# Design review: a minibinder against a Portibacter YdhG-like protein

The starting design was a 79-residue helical minibinder that laid its second and fourth helices across the strands and loops of a YdhG-like domain-containing protein from Portibacter.

Target sequence, possibly one domain of the protein: MAMKKYNSVEDYFADQTGIHLEILNKIKDLILEEAPRAKSAISYGMPSYTLGKVIAGMYSYKNHVSFYPFEGTLVEKYQDQLEGYKCLKGTIQLDIKKEFPEEIIRQIVKDKLKMINA

Starting binder: SEELEEEIEELLRGIRDPEIMAEKIMEVFEMFEDSSLEEQVKVIKKIVEKNFKNKKKRDFLIEFAEMIYQDLKAELEDQ

Co-folded model of the target and the binder:
């Protein structure tokens, strides 16, 4: 499976459509609501948002969008509230057929920001 | 295979910066056939363990490779 390279997050989003783009925009909106000064960047080869350090990355796959807070303890903390989604160390796989878990993702972003500011 | 391992070693040779290594790990997954995905991640991890002495840097890269491997594996299983 080949992962296409992009020069910017904006270019990555421009190549996305439908429910995948909706999920990506929801992640983006949550991050920018909690951290209005966060910047978009390609980090580790994937679209990400940063505030000095990487807050989270994301990537669109055929049947899900993965959310990467790059902190396994945050996924573990909330995994019981994400029973409908596949959670791995460092990854939440946001199934395109399921409702976006807005409040949980927002709380993960808030917790990550506390770690960055600590 | 020995040929796959040698090719991956050449691609990753001499990289000391963990951010650059993470980007190159993505390139390895891009370049090689999906049928060898499990071997690719095993070789990547082996190289990271050899080449990165700093525990934080090494652990990050091992976890990064595993995360990407699991997402790619899930995509193949959905086909």
């Amino acid at each position: 499976m080949a992962m296409k390279k992009y020069n910017s997050v904006e270019d990555y989003f421009a190549d996305q459509t439908g429910i995948h783009l909706e999920i990506l925009n929801k992640i983006k909106d949550l991050i920018l609501e909690e951290a209005p000064r966060a910047k978009s960047a390609i980090s580790y080869g994937m679209p990400s948002y940063t505030l000095g350090k990487v807050i989270a990355g994301m990537y669109s796959y055929k049947n899900h969008v993965s959310f990467y807070p790059f902190e396994g303890t945050l996924v573990e903390k909330y995994q019981d509230q994400l029973e409908g989604y596949k959670c791995l160390k460092g990854t939440i796989q946001l199934d395109i057929k399921k409702e976006f878990p807005e409040e949980i993702i927002r709380q993960i972003v808030k917790d990550k920001l506390k770690m960055i500011n600590a | 295979s020995e040929e796959l391992e040698e090719e991956i070693e050449e691609l990753l040779r001499g990289i000391r910066d963990p951010e650059i290594m993470a980007e190159k790990i993505m390139e390895v997954f891009e370049m090689f056939e999906d049928s060898s995905l499990e071997e690719q991640v095993k070789v990547i991890k082996k190289i990271v363990e050899k080449n990165f002495k700093n525990k934080k840097k090494r652990d990050f890269l091992i976890e990064f490779a595993e995360m990407i491997y699991q997402d790619l594996k899930a995509e193949l299983e959905d086909q």

Binder helix 2 ran from target Tyr44 to the target's N-terminal residues. Helix 4 set hydrophobic side chains against target Tyr44, Met46, Tyr68 and Phe70, and its acidic end reached target Tyr61 through Ser66. All structures and outcomes here are model predictions, untested by experiment.

Each round made substitutions in the reference, meaning the best binder design up to that point.

## Round 1: p.Lys57Glu/p.Gln70Glu

In binder helix 4, Lys57 had no steady target contact and Gln70 rested on target Leu88. With both changed to glutamate, predicted binding was about the same, and the reference stayed. Glu70 still met target Leu88, suggesting that this contact did not need the amide.

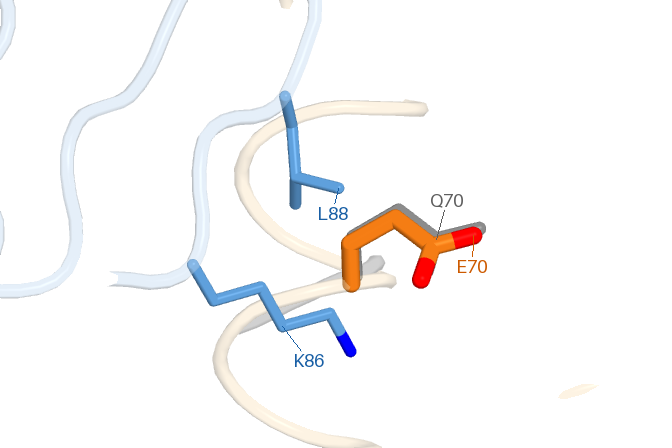
Binder p.Gln70Glu, with the old side chain gray, the new one orange, and target Lys86 and Leu88 blue. Throughout, dashed lines are the polar contacts of just the one model drawn; the text goes by what most predictions agree on, which may be fewer bonds.

## Round 2: p.Asp71Gly

Binder Asp71, in helix 4, lay against target Tyr61 and Tyr68 and hydrogen-bonded to target His64, Ser66, Tyr68 and Gln93. The glycine variant scored far below the reference and could not be placed reliably on the target. Removing the carboxylate probably dismantled that polar network, and glycine may also have loosened the helix.

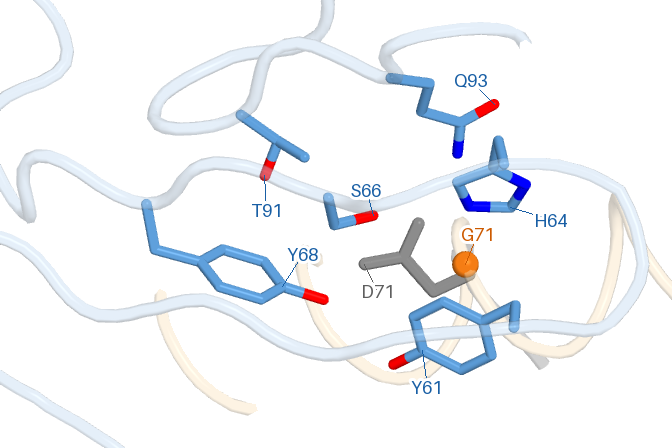
Binder p.Asp71Gly among target Tyr61, His64, Ser66, Tyr68 and Gln93.

## Round 3: p.Glu75Met/p.Asp78Ser

Near the end of helix 4, binder Glu75 touched target Met1, Tyr61 and Lys62 and hydrogen-bonded to the Lys62 backbone, while binder Asp78 bonded to target Asn63. The double variant was predicted to bind worse. Ser78 kept its hydrogen bond, but Met75 retained only the contact with target Tyr61. The lost backbone bond was a plausible cause, although the substitutions were not separated.

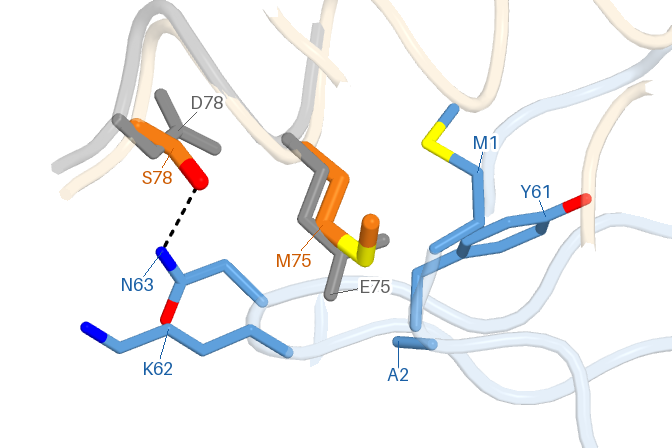
Binder p.Glu75Met/p.Asp78Ser beside target Met1, Tyr61, Lys62 and Asn63.

## Round 4: p.Phe64Tyr

Binder Phe64, midway along helix 4, sat among target Tyr44, Met46 and Phe70. Tyrosine scored about level with the reference and was not adopted. Its ring kept those contacts and its hydroxyl bonded to the target Tyr44 backbone, a gain perhaps offset by the cost of taking that hydroxyl out of water.

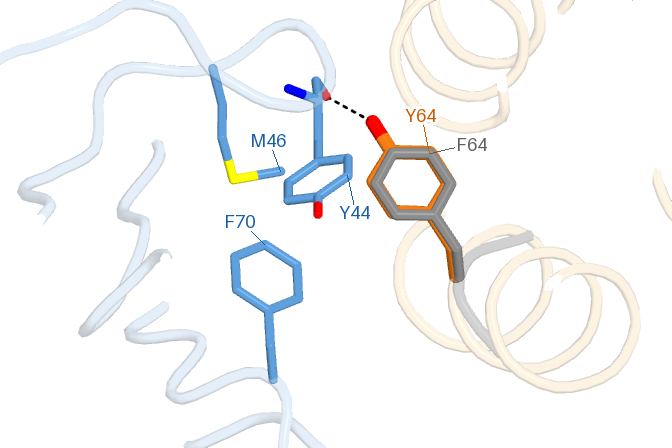
Binder p.Phe64Tyr with target Tyr44, Met46 and Phe70.

## Round 5: p.Met67Trp/p.Asp71His

Binder Met67 lay against target Tyr68, Phe70 and Gly90, one helical turn from binder Asp71 and its polar network. Predicted binding was much weaker with both replaced, and no dependable bound arrangement emerged. Histidine probably could not stand in for the carboxylate, while tryptophan's own effect remained unknown.

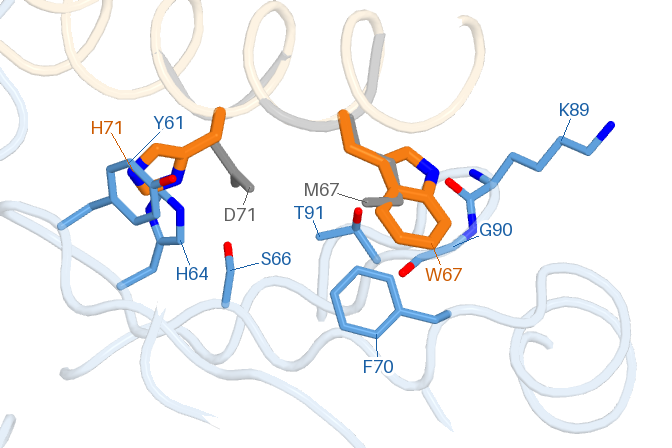
Binder p.Met67Trp/p.Asp71His, laid onto the earlier design's pose, near target His64, Ser66, Phe70 and Gly90.

## Round 6: p.Glu27Gln/p.Phe32Met/p.Gln79Leu

Binder Glu27, in helix 2, formed a salt bridge with target Lys5. Of the binder's loop residues, Phe32 had no steady partner and Gln79 only grazed target Met1. This variant was expected to be a weaker binder. None of the new residues held a target contact, and binder Asp34 lost its bond to the target Met1 backbone. Losing the salt bridge was a likely contributor, though not isolated.

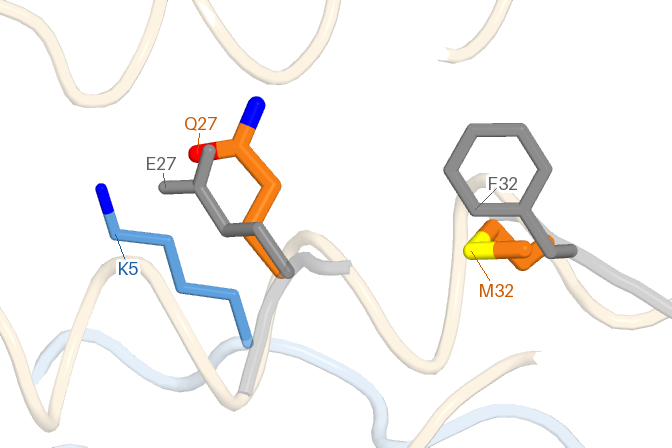
Binder p.Glu27Gln/p.Phe32Met, shown with target Lys5.

## Round 7: p.Phe64Thr

Threonine replaced the binder ring that lay among target Tyr44, Met46 and Phe70. The result scored below the reference. Thr64 made no lasting contact, although binder Ile68 now touched target Met46. The short, polar side chain apparently could not reach a surface that both phenylalanine and tyrosine had covered.

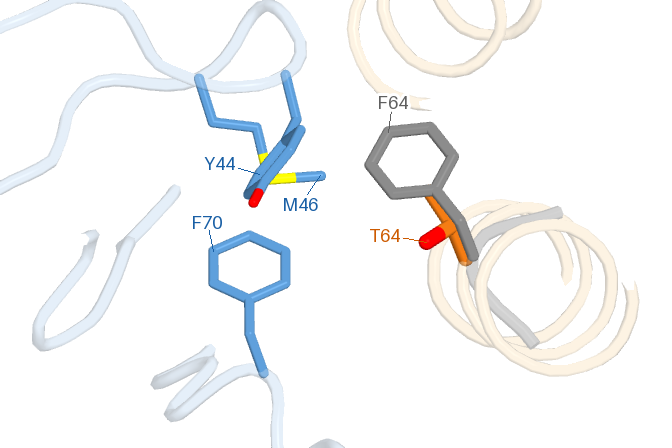
Binder p.Phe64Thr with target Tyr44, Met46 and Phe70.

## Round 8: p.Ala22Glu

Binder Ala22, in helix 2, presented its methyl group to target Tyr44. With glutamate there, predicted binding was weaker. Glu22 still touched the tyrosine, but binder Glu19 no longer did. The binder also lost the Glu27 salt bridge to target Lys5 and the Asp34 bond to target Met1. A larger, charged side chain may have shifted the whole helix.

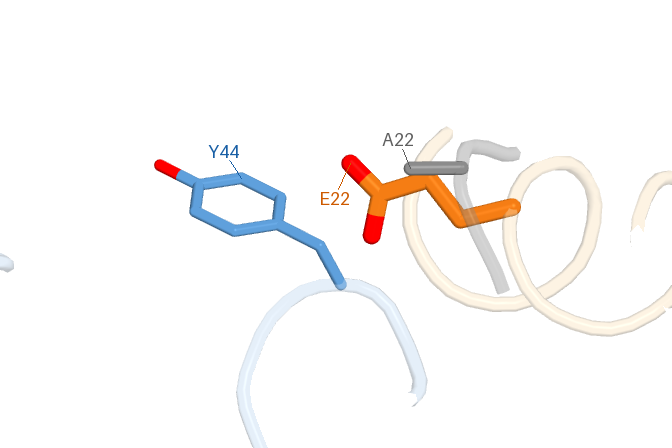
Binder p.Ala22Glu beside target Tyr44.

## Round 9: p.Pro18Glu/p.Glu75Asp

Binder Pro18, in helix 2, had no steady target contact, while binder Glu75 touched target Met1, Tyr61 and Lys62. The pair scored above the reference and was carried forward.

Asp75 gave up target Met1, kept Tyr61 and Lys62, and bonded to the target backbone at Asn63 as well as Lys62. Glu18 made no steady contact, but binder Glu19 gained a bond to the target Tyr44 backbone. Binder Leu72 also met target Tyr61, while binder Asp34 lost its bond to target Met1. The shorter acid may have fitted the target loop more closely, though either substitution could have contributed.

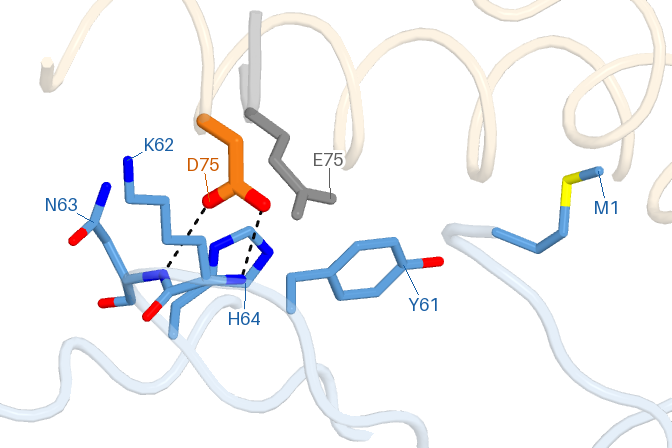
Binder p.Glu75Asp near target Met1, Tyr61, Lys62 and Asn63.

## Round 10: p.Phe60Met

In the new reference, binder Phe60 on helix 4 spanned target Tyr44 and Phe70. The methionine variant was predicted to bind worse. Met60 reached only the tyrosine, and binder Ile68 lost contact with target Tyr68. A flexible chain probably bridged the target's aromatic residues less well than a broad, rigid ring.

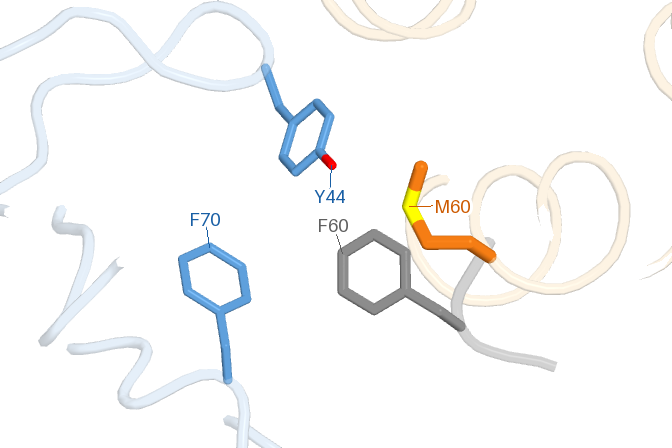
Binder p.Phe60Met with target Tyr44 and Phe70.

## Round 11: p.Ala22Val

Valine replaced the binder alanine facing target Tyr44. Predicted binding was far weaker. Val22 still met the tyrosine, but binder Glu19 lost both its contact and its backbone bond there, and binder Glu23 left target Gly45. As with glutamate, space seemed to be the limit, and valine's branching close to the backbone may have been especially hard to accommodate.

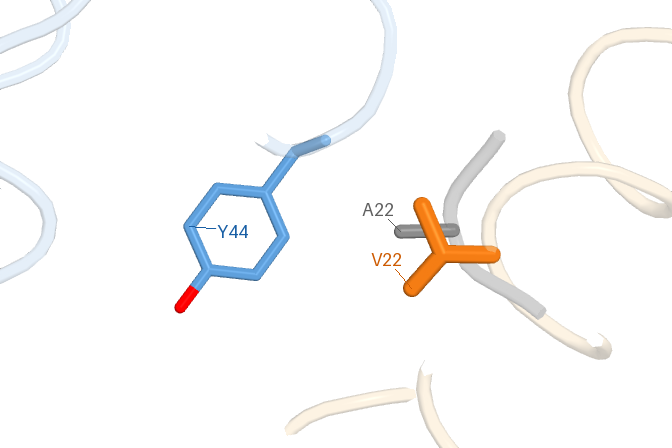
Binder p.Ala22Val beside target Tyr44.

## Round 12: p.Glu30Phe

Binder Glu30, late in helix 2, leaned on target Met3. With phenylalanine, the design was expected to be a stronger binder, and it became the reference. Phe30 kept that contact and added target Tyr59, although binder Glu19 lost its bond to the target Tyr44 backbone. A nonpolar ring likely suited this methionine and tyrosine surface better than a carboxylate.

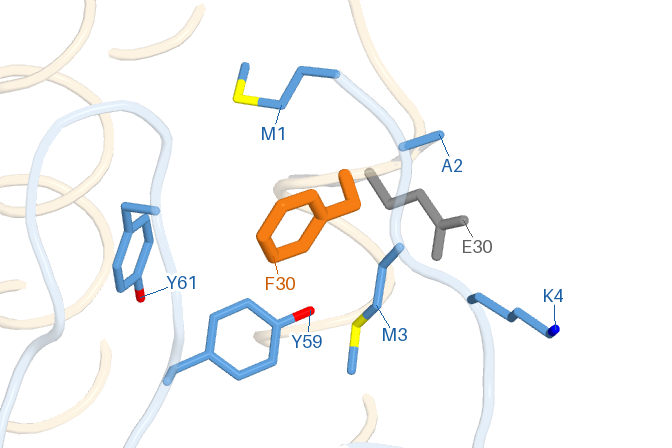
Binder p.Glu30Phe near target Met1, Met3, Tyr59 and Tyr61.

## Round 13: p.Asp34Ser/p.Glu63Lys

The binder's loop residue Asp34 by now had no steady partner, and Glu63 in helix 4 lay against target Lys89. Together the substitutions scored below the reference. Neither new residue held a target contact. Placing a positive charge near the target lysine was the likelier cause, but an effect of the serine could not be excluded.

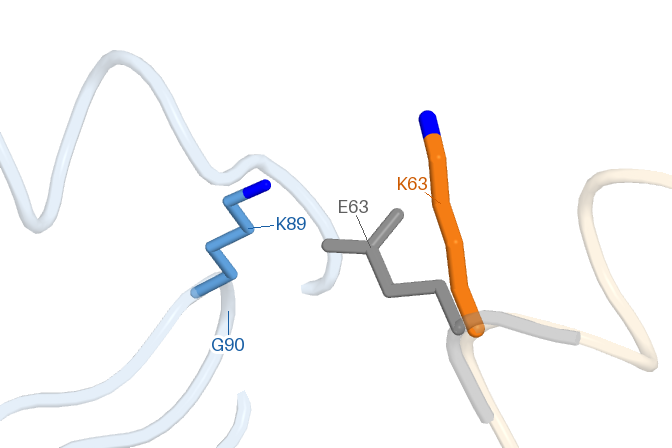
Binder p.Glu63Lys with target Lys89 and Gly90.

## Round 14: p.Phe30Tyr

This substitution added a hydroxyl to the binder ring touching target Met3 and Tyr59. The variant was predicted to bind worse. Tyr30 kept both partners, but binder Met26 left target Met46 and binder Glu27 no longer rested on target Lys5. Binder Lys24 also ceased to sit near that like charge. Accommodating the hydroxyl may have nudged helix 2, though the ring's own contacts did not explain the result.

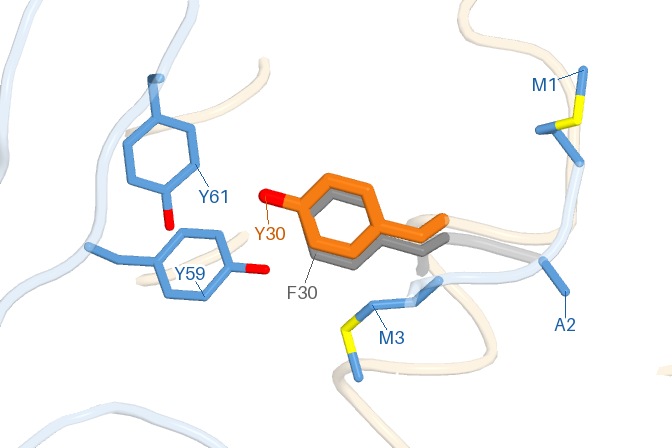
Binder p.Phe30Tyr near target Met3, Tyr59 and Tyr61.

## Round 15: p.Asp71Glu

Binder Asp71, bonded to target His64, Ser66, Tyr68 and Gln93, was lengthened by one methylene. The design scored far below the reference. Glu71 kept all those hydrogen bonds, and binder Met67 gained target Thr91, but binder Glu63 and Gln70 lost target Lys89 and Leu88 respectively. The longer acid perhaps satisfied the network only by displacing helix 4, which would make reach important alongside charge.

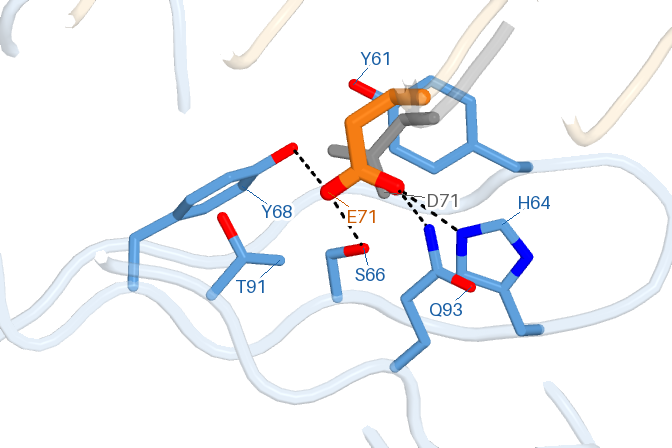
Binder p.Asp71Glu among target His64, Ser66, Tyr68, Thr91 and Gln93.

## Round 16: p.Asp34Glu/p.Phe64Leu/p.Asp71Glu

In the binder, Asp34 had no steady contact, Phe64 touched target Tyr44, Met46 and Phe70, and Asp71 held its polar network. Predicted binding was much weaker for the triple variant, whose position on the target was uncertain. Glu71 alone had already caused a large drop and could account for this one, leaving the other effects unresolved.

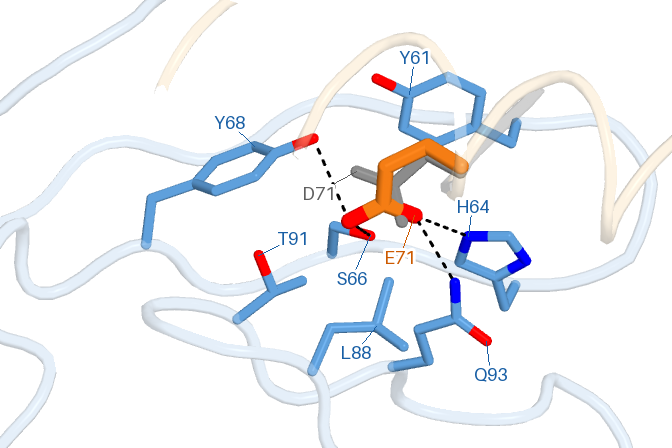
Binder p.Asp71Glu with target His64, Ser66, Tyr68, Leu88 and Gln93.

## Round 17: p.Phe30Glu/p.Asp71Ala

Binder Phe30, against target Met3 and Tyr59, reverted to glutamate, while alanine replaced the hydrogen-bonding Asp71. This design was expected to be a far weaker binder. Glu30 touched only target Met3, Ala71 touched only target Tyr61, and binder Lys24 no longer lay near target Lys5. Earlier single substitutions suggested that both changes hurt, particularly the loss of the Asp71 carboxylate.

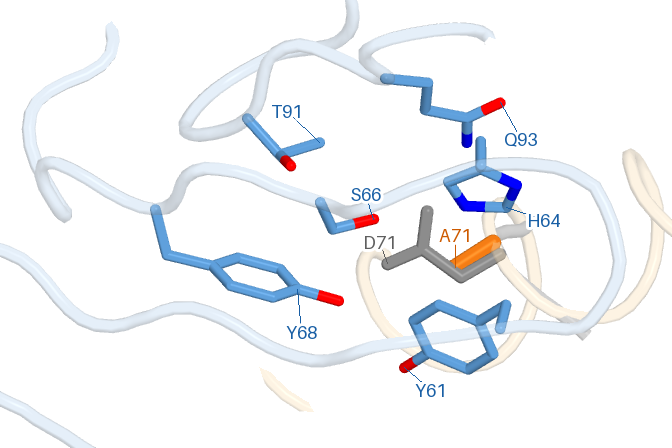
Binder p.Asp71Ala among target Tyr61, His64, Ser66, Tyr68 and Gln93.

## Round 18: p.Asp71His/p.Gln79Glu

Binder Asp71 bonded to the polar side chains of the target's strands, whereas the terminal Gln79 merely brushed target Lys62. The variant was predicted to bind much worse, and its placement could not be trusted. Histidine had now accompanied a large drop with and without Trp67, consistent with a bulky, mostly neutral ring being a poor match for this site.

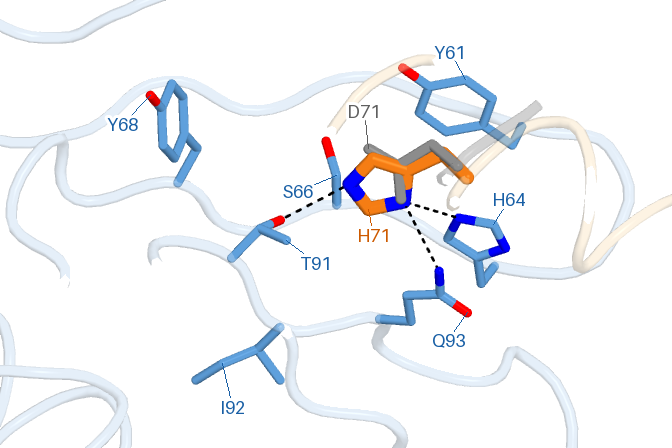
Binder p.Asp71His with target Tyr61, His64, Ser66, Tyr68 and Gln93.

## Round 19: p.Glu19Asp/p.Ala22Gly/p.Met26Leu

Along helix 2, binder Glu19 and Ala22 touched target Tyr44, and binder Met26 lay against target Met3, Met46 and Tyr59. Predicted binding was stronger, and this variant became the reference.

Asp19 bonded to the backbone of target Tyr44, Gly22 scarcely reached that residue, and binder Glu18 now both touched it and hydrogen-bonded to it. Leu26 kept target Met3 and Tyr59 while exchanging Met46 for Gly45. Smaller side chains may have let the helix settle around the target's Tyr44 loop, in keeping with the losses from larger residues at binder position 22. No single substitution could be credited.

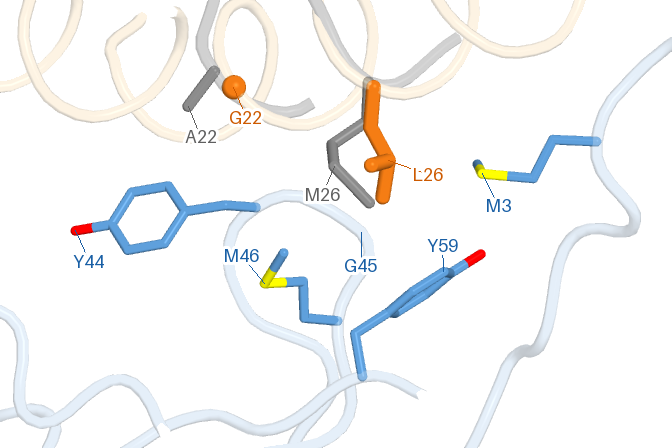
Binder p.Ala22Gly/p.Met26Leu with target Met3, Tyr44, Gly45, Met46 and Tyr59.

## The final design and what the target favored

The round 19 design was the best overall. It carried p.Pro18Glu/p.Glu19Asp/p.Ala22Gly/p.Met26Leu/p.Glu30Phe/p.Glu75Asp, scored far above the start and had a confidently predicted interface.

Final binder: SEELEEEIEELLRGIRDEDIMGEKILEVFFMFEDSSLEEQVKVIKKIVEKNFKNKKKRDFLIEFAEMIYQDLKADLEDQ

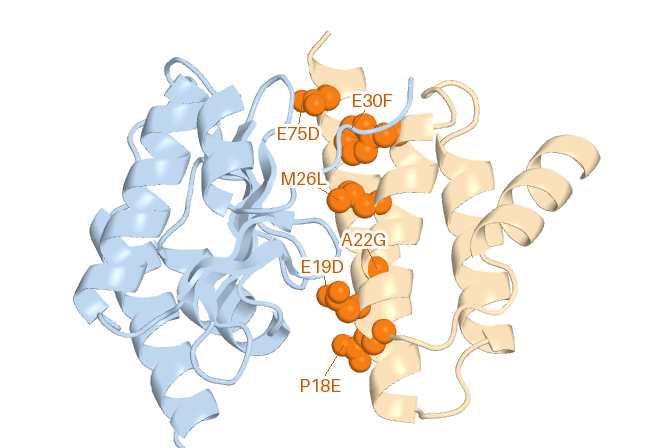
The whole final complex, with the target pale blue, the binder pale orange and side chains that differ from the start as orange spheres.

Above all, the predictions favored aspartate at binder position 71, facing target His64, Ser66, Tyr68 and Gln93. Every design that replaced it scored far lower, even with glutamate. Elsewhere on helix 4, they favored aromatic rings at 60 and 64 against target Tyr44 and Phe70, over methionine at 60 or threonine at 64. Designs with an acid at 63 near target Lys89, and with aspartate at 75 against the target Lys62 and Asn63 backbone, also fared better, though that evidence came from combined substitutions.

On helix 2, the predictions favored phenylalanine at 30 against target Met3 and Tyr59, over glutamate or tyrosine, and a very small residue at 22. Binder Glu18 and Asp19 beside target Tyr44, Leu26 on target Met3, and Glu27 opposite target Lys5 were supported only in combinations. The changes to avoid, by these predictions, were adding bulk at 22, removing the aromatic rings, giving up the acids facing target Lys5 and Lys89, and disturbing binder Asp71.